# Tuning a minibinder against a bacterial DUF1801 protein

The target is a bacterial DUF1801 domain-containing protein, possibly just one domain of it. The site is a patch of aromatic and methionine side chains on strands and loops, bordered by lysines and a C-terminal helix.

Target sequence: MSEYIAIFPAPVRAKLKKIRAIVRKNAPGALEKMSYGMPAYSLNGVLVYFNAFEKHIGIYIMPSAITHFQKEIAGYSTSKGTIRLPLEGRLPEGLIARIVRFRVKENAAKKNQSAASYHRAKKKARKSKV

Starting 77-residue minibinder: MSLVEQLIEIIEKGEGTQEEVHEQVYQHFLDAGEPLSEEDFKLLVEAMLKKFGPDSFPETMSNIMQLEELNDFIKAQ

Predicted structure:
Amino acid sequence: MSEYIAIFPAPVRAKLKKIRAIVRKNAPGALEKMSYGMPAYSLNGVLVYFNAFEKHIGIYIMPSAITHFQKEIAGYSTSKGTIRLPLEGRLPEGLIARIVRFRVKENAAKKNQSAASYHRAKKKARKSKV
Amino acid sequence: MSLVEQLIEIIEKGEGTQEEVHEQVYQHFLDAGEPLSEEDFKLLVEAMLKKFGPDSFPETMSNIMQLEELNDFIKAQ
Repeated sequence: MSEYIAIFPAPVRAKLKKIRAIVRKNAPGALEKMSYGMPAYSLNGVLVYFNAFEKHIGIYIMPSAITHFQKEIAGYSTSKGTIRLPLEGRLPEGLIARIVRFRVKENAAKKNQSAASYHRAKKKARKSKV
Repeated sequence: MSLVEQLIEIIEKGEGTQEEVHEQVYQHFLDAGEPLSEEDFKLLVEAMLKKFGPDSFPETMSNIMQLEELNDFIKAQ
């Protein structure tokens, strides 16, 4: 992580450090690692990635988060599951925090729901074979 | 062929847009219902990045995250 951030110019480093701090604060207990050359976080599964490019920071948050925050992110360039934050101007720290908290809740809910659905499907399959 | 080899074949031989190829990869992975090891998942990611990453890195990373989420779900069964 620190080695990754150190390769960037000072203004970019400051923004990357802020994003890292926001993720750590709003996803306590998330595992931080480097994956595929970029910062990666997991908590009950994959949570968020981010990476700096020449003129923007990409934050990779899943299509569900893009849909959920559609009105709040309308002013940003987006793609499937990704929001692009310009390096110019202020970092939208409050928005990033809300996105991270949403992803934390979404992962926790999906994990619990998936386990219940899996067990129900197995019980139904066994009854069909009897 | 192993599951990771089958998925990589779909990526390499797939026709159409990245989204169309990703849908085929995702569906095949889902239908198999078998988790990939960390090593095999890395190979899958490398194949996605090699084919699609240079032209559309943000879309490719979003698709990789969806495959990672699917793998996490399968592992949790």

The binder initially leans on helix 4, whose F57, M61 and M65 cover a surface that includes target M38, Y49, F53 and Y60. All structures and outcomes here are computed, with each effect judged by comparing predicted interfaces rather than by experiment.

Each variant is made from and compared with the best design so far, called the reference. Residues belong to the binder unless marked as the target's.

## 1. E68R

E68R makes predicted binding much weaker. E68 lies against target V46 and hydrogen-bonds to target Y49, whereas the arginine variant cannot be placed reliably on the target. A long cation probably fits poorly where a shorter hydrogen-bond acceptor sits, so E68 stays.

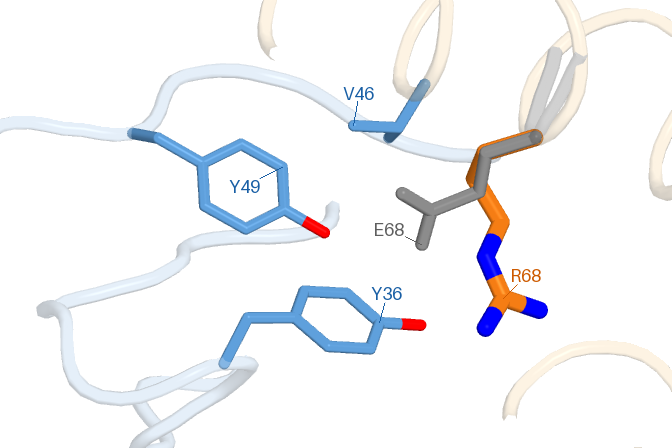
E68R, overlaid on the earlier pose, is shown with target Y36, V46 and Y49 (old side chain gray, new one orange, target residues blue). The close-ups each come from a single predicted structure, whose polar contacts are dashed; the description keeps to bonds found in a majority of the models.

## 2. F73M

With F73M, predicted binding is stronger, and this becomes the reference. F73 touches target S114, while methionine reaches target K110, Q113, A115 and Y118. Y26, L30 and E69 also gain contacts on that helix, although E19 stops resting against target K80. The flexible side chain may let the target's helix settle more closely against the binder.

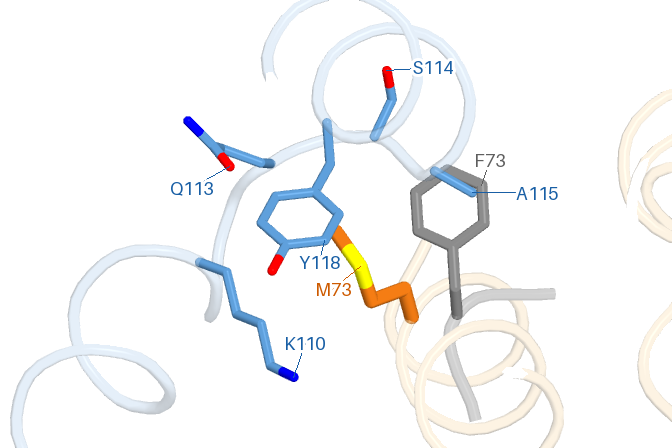
F73M is shown with target K110, Q113, S114, A115 and Y118.

## 3. D31E+V45F

D31E+V45F strengthens predicted binding, and both changes carry forward. D31 has no consistent partner, but E31 forms a salt bridge with target K129 and a backbone hydrogen bond to target K122. Position 45 still meets target Y36, now with an aromatic ring.

Elsewhere, L30 shifts toward target A121 and K122, Y26 leaves target H119, and E38 pairs with target K33. Glutamate's reach and phenylalanine's larger surface could both help, but this variant cannot separate them.

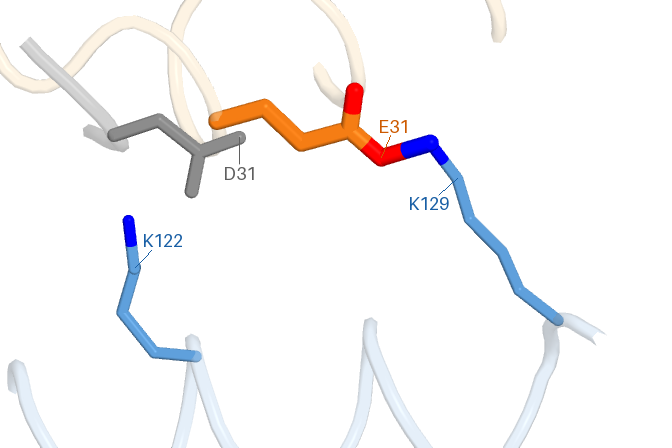
D31E is shown with target K122 and K129.

## 4. L30M+F45W

Predicted binding is essentially unchanged by L30M+F45W, so the reference stands. Methionine gives up leucine's contacts with target Y118, A121, K122 and A125, while tryptophan stays on target Y36. Either the leucine packing matters less than it appears to, or the larger ring offsets its loss.

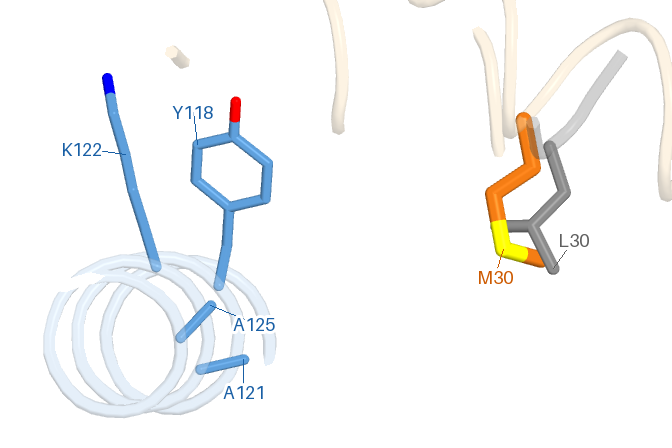
L30M is shown with target Y118, A121, K122 and A125.

## 5. F57M+M61A

F57M+M61A gives much weaker predicted binding and is dropped. F57 spans target M38, F53 and Y60, of which methionine keeps only the first. M61 touches target Y36, M38, Y49 and Y60, of which alanine keeps only the last. The E31 salt bridge also disappears. Uncovering the central hydrophobic patch is the likely cost, though neither change is tested alone.

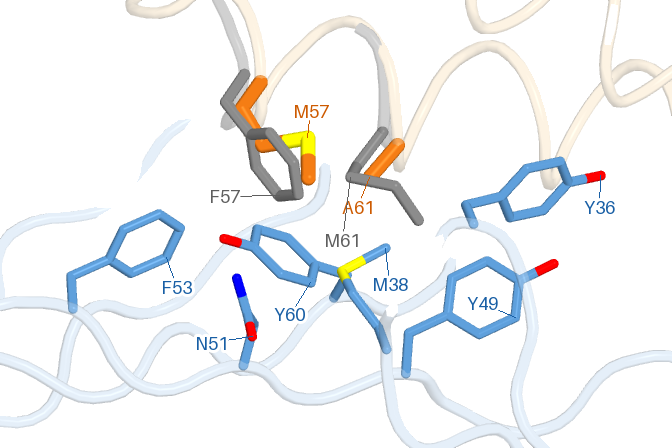
F57M+M61A is shown with target Y36, M38, Y49, N51, F53 and Y60.

## 6. M73F

Reverting with M73F leaves predicted binding about the same, and M73 stays. In this reference, methionine contacts target S117 and Y118, while phenylalanine contacts target K110 and Y118. Methionine's earlier advantage thus seems to depend on context, perhaps because either side chain can now reach target Y118.

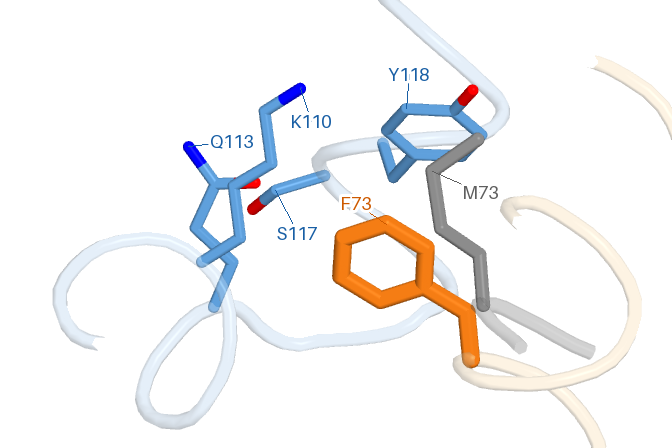
M73F is shown with target K110, Q113, S117 and Y118.

## 7. F41S+F45Y

Predicted binding is weaker for F41S+F45Y, and neither change is kept. Both phenylalanines rest against target Y36. Tyrosine preserves that contact, but serine only grazes the ring. M61 also loses target Y36, and E68 loses its hydrogen bond to target Y49. Removing the F41 ring plausibly loosens the whole cluster, although the added hydroxyl at 45 could contribute.

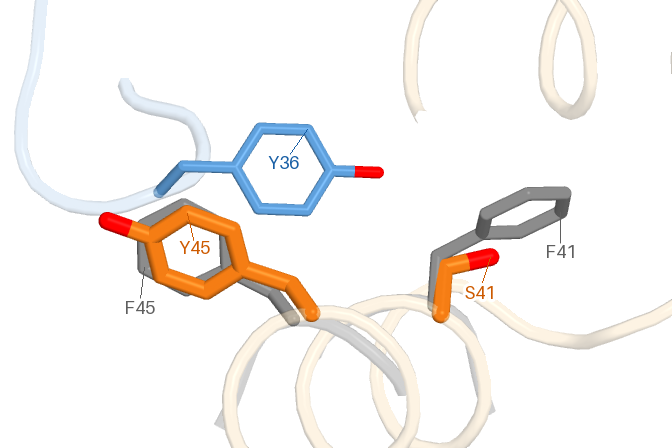
F41S+F45Y is shown with target Y36.

## 8. I64A+E69R

I64A+E69R weakens predicted binding and is set aside. Alanine still touches target Y36, but offers less surface than isoleucine. Arginine keeps the contact with target M62 while replacing a salt bridge to target K110 with two positive charges close together. Repulsion, thinner packing or both could be responsible.

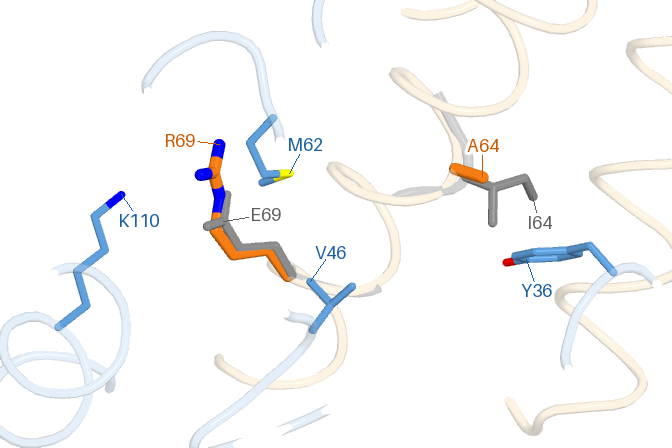
I64A+E69R is shown with target Y36, V46, M62 and K110.

## 9. F57A+E69A

F57A+E69A has little effect on predicted binding, leaving the reference in place. A57 makes no lasting contact, and A69 stays on target M62 without the salt bridge. New contacts from E19, Q66 and D72, to target K80, M62 and G45 respectively, may compensate.

Neither the F57 ring nor the E69 charge looks essential. That points toward M61A as the more damaging change in variant 5, and suggests that variant 8 suffers from more than a lost salt bridge.

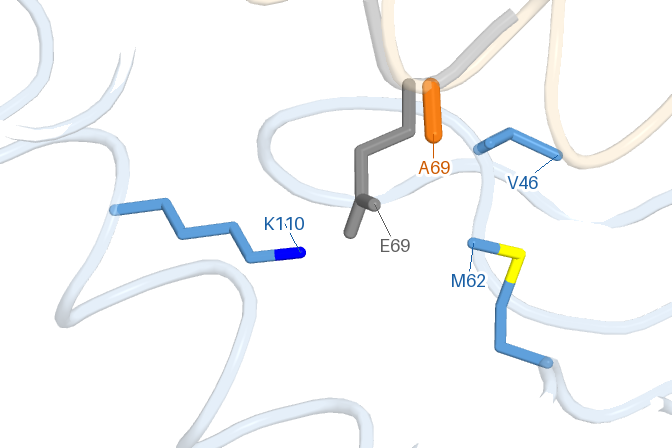
E69A is shown with target V46, M62 and K110.

## 10. I64T+E69L

With I64T+E69L, predicted binding is far weaker, and the variant is discarded. In the reference, I64 meets target Y36 and E69 meets target M62 and K110, but the variant has no dependable pose to compare. Since E69 can be lost in variant 9, suspicion falls on a polar threonine beside target Y36, or on leucine's branched bulk at 69.

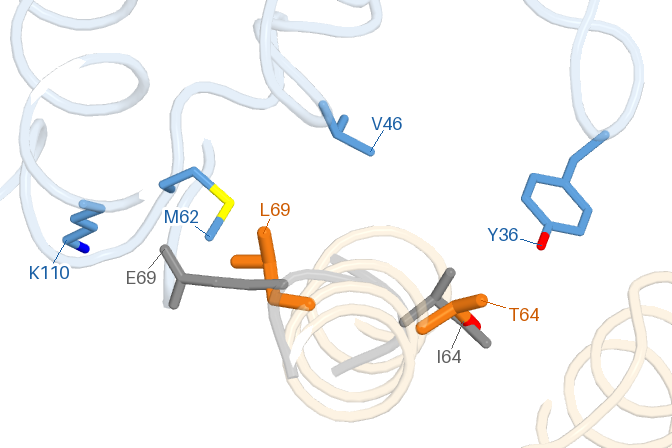
I64T+E69L is shown with target Y36, V46, M62 and K110.

## 11. E31N+D72N

Predicted binding holds roughly level with E31N+D72N, and neither change is adopted. N31 retains the backbone hydrogen bond to target K122 but loses the salt bridge to target K129. N72 loses aspartate's hydrogen bond to the backbone of target V46. These polar contacts may be worth little because water competes for them.

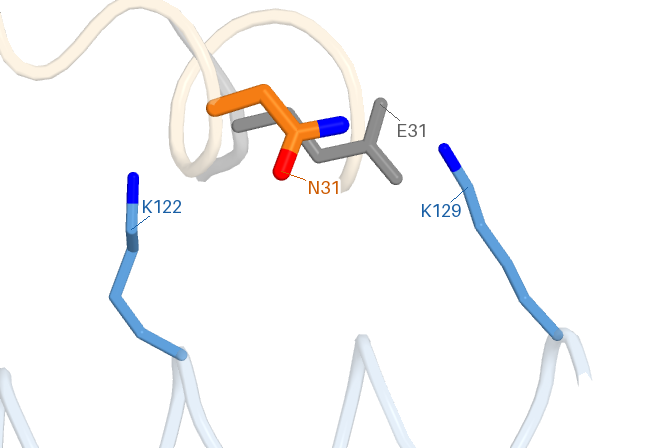
E31N is shown with target K122 and K129.

## 12. F45V+M61F

F45V+M61F makes predicted binding much weaker, so the reference holds. V45 still touches target Y36, and F61 has the same partners as methionine, so the local contacts do not explain the result. Farther away, L30 and E31 lose packing on the target's helix. A rigid ring at 61 may displace the binder, while valine may undo some of the gain from variant 3.

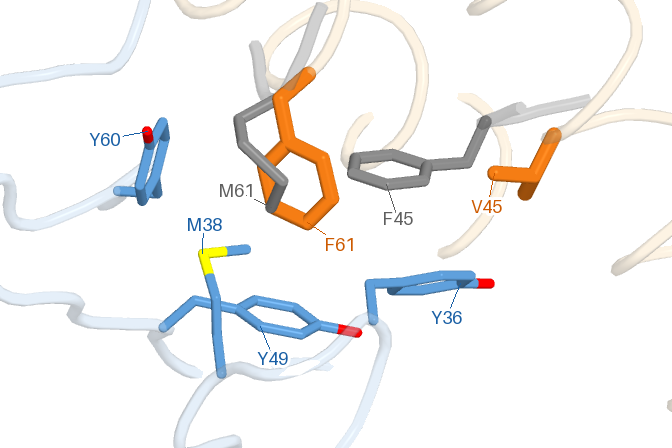
F45V+M61F is shown with target Y36, M38, Y49 and Y60.

## 13. E46K+P58A

E46K+P58A yields stronger predicted binding and becomes the reference. Position 46 has no persistent target contact either way, and alanine sits against target T82 just as proline does. The contacts offer no explanation. Alanine may suit helix 4 better, or the charge reversal may act indirectly.

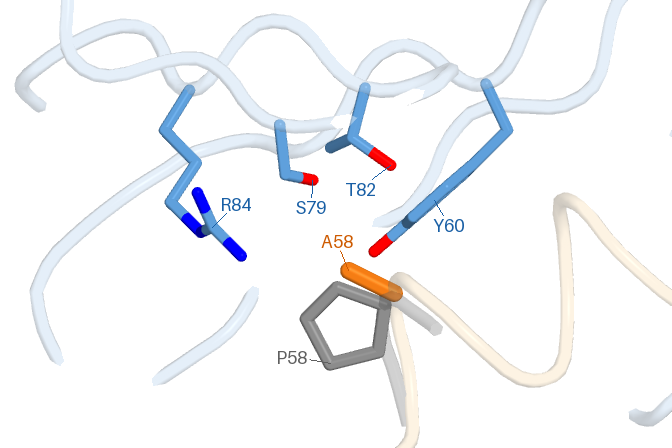
P58A is shown with target Y60, S79, T82 and R84.

## 14. E31K+E38Q

After E31K+E38Q, predicted binding is about where it was, and both glutamates stay. The variant loses the salt bridges to target K129 and K33, although K31 still lies against target K129 and Q66 gains target P63. As in variant 11, charge pairs at the rim seem dispensable.

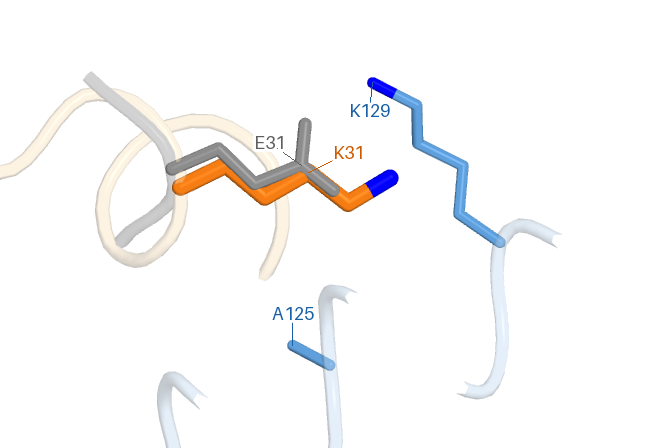
E31K is shown with target A125 and K129.

## 15. K42E+M48Y

Predicted binding is stronger with K42E+M48Y, and both changes enter the reference. K42 only brushes target Y36, whereas glutamate lies against it and hydrogen-bonds to its backbone. S62 gains a hydrogen bond to the backbone of target G81, and A76 reaches target S114.

A carboxylate can accept a backbone hydrogen bond that lysine's side chain cannot, which is a plausible reason for the gain. Neither residue at 48 consistently touches the target, but tyrosine could help through the binder's own fold.

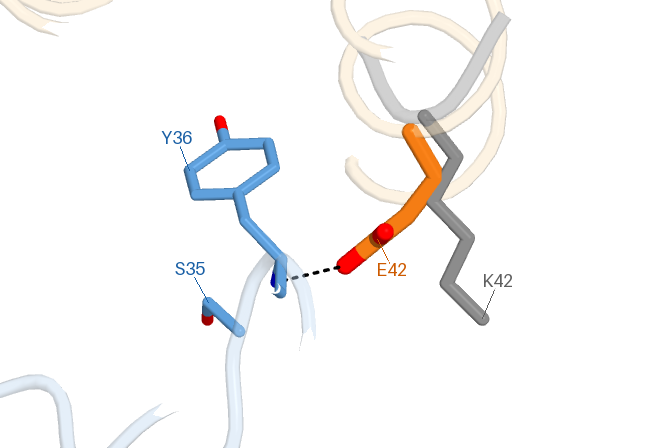
K42E is shown with target S35 and Y36.

## 16. L30K+F57K

L30K+F57K leaves predicted binding far weaker and is not kept. K30 loses leucine's hold on target Y118, A121 and K122, while K57 keeps target F53 but loses target M38 and Y60. E31, S62 and L70 lose interactions too. Variants 4 and 9 tolerate lost contacts at these positions, so the likelier problem is positive charge beside hydrophobic surfaces on a lysine-rich target.

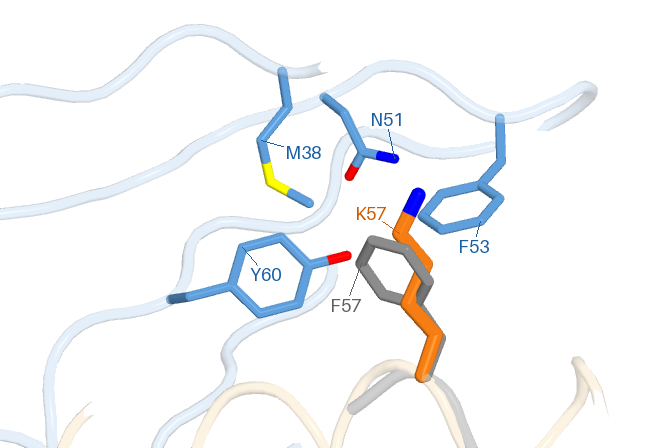
F57K is shown with target M38, N51, F53 and Y60.

## The resulting design

Variant 15 is the best overall, with a confidently modelled interface and much stronger predicted binding than the start. It carries D31E+K42E+V45F+E46K+M48Y+P58A+F73M.

Final sequence: MSLVEQLIEIIEKGEGTQEEVHEQVYQHFLEAGEPLSEEDFELLFKAYLKKFGPDSFAETMSNIMQLEELNDMIKAQ

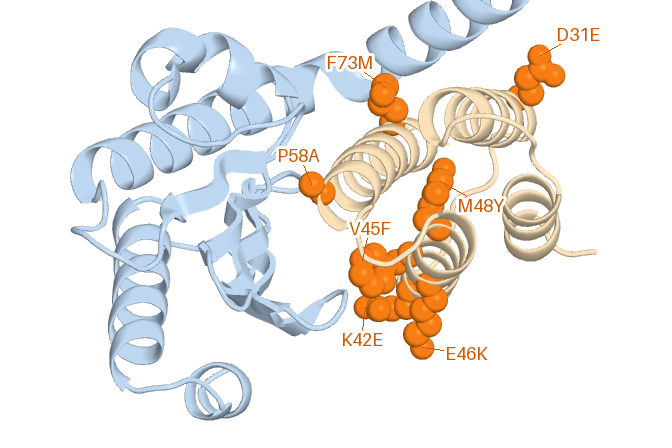
The final complex is shown with the target pale blue, the binder pale orange, and side chains that differ from the start as orange spheres.

## What this target wants

The predictions favor a hydrophobic cluster around target Y36: aromatic rings at 41 and 45, isoleucine at 64, and a flexible methionine at 61 that also reaches target M38, Y49 and Y60. M65 covers the adjoining surface but is never varied. Hydrogen-bond acceptors complete the cluster, with E68 meeting target Y36 and Y49 and E42 meeting the backbone of target Y36.

Nonpolar residues at 30 and 73 suit the helix around target Y118, and alanine is accommodated at 58. The F57 ring and the salt bridges from 31, 38 and 69 appear negotiable.

The predictions argue against arginine at 68. Paired changes, where blame is less certain, also warn against alanine or phenylalanine at 61, small or polar residues at 41 and 64, arginine or leucine at 69, and lysine at 30 and 57.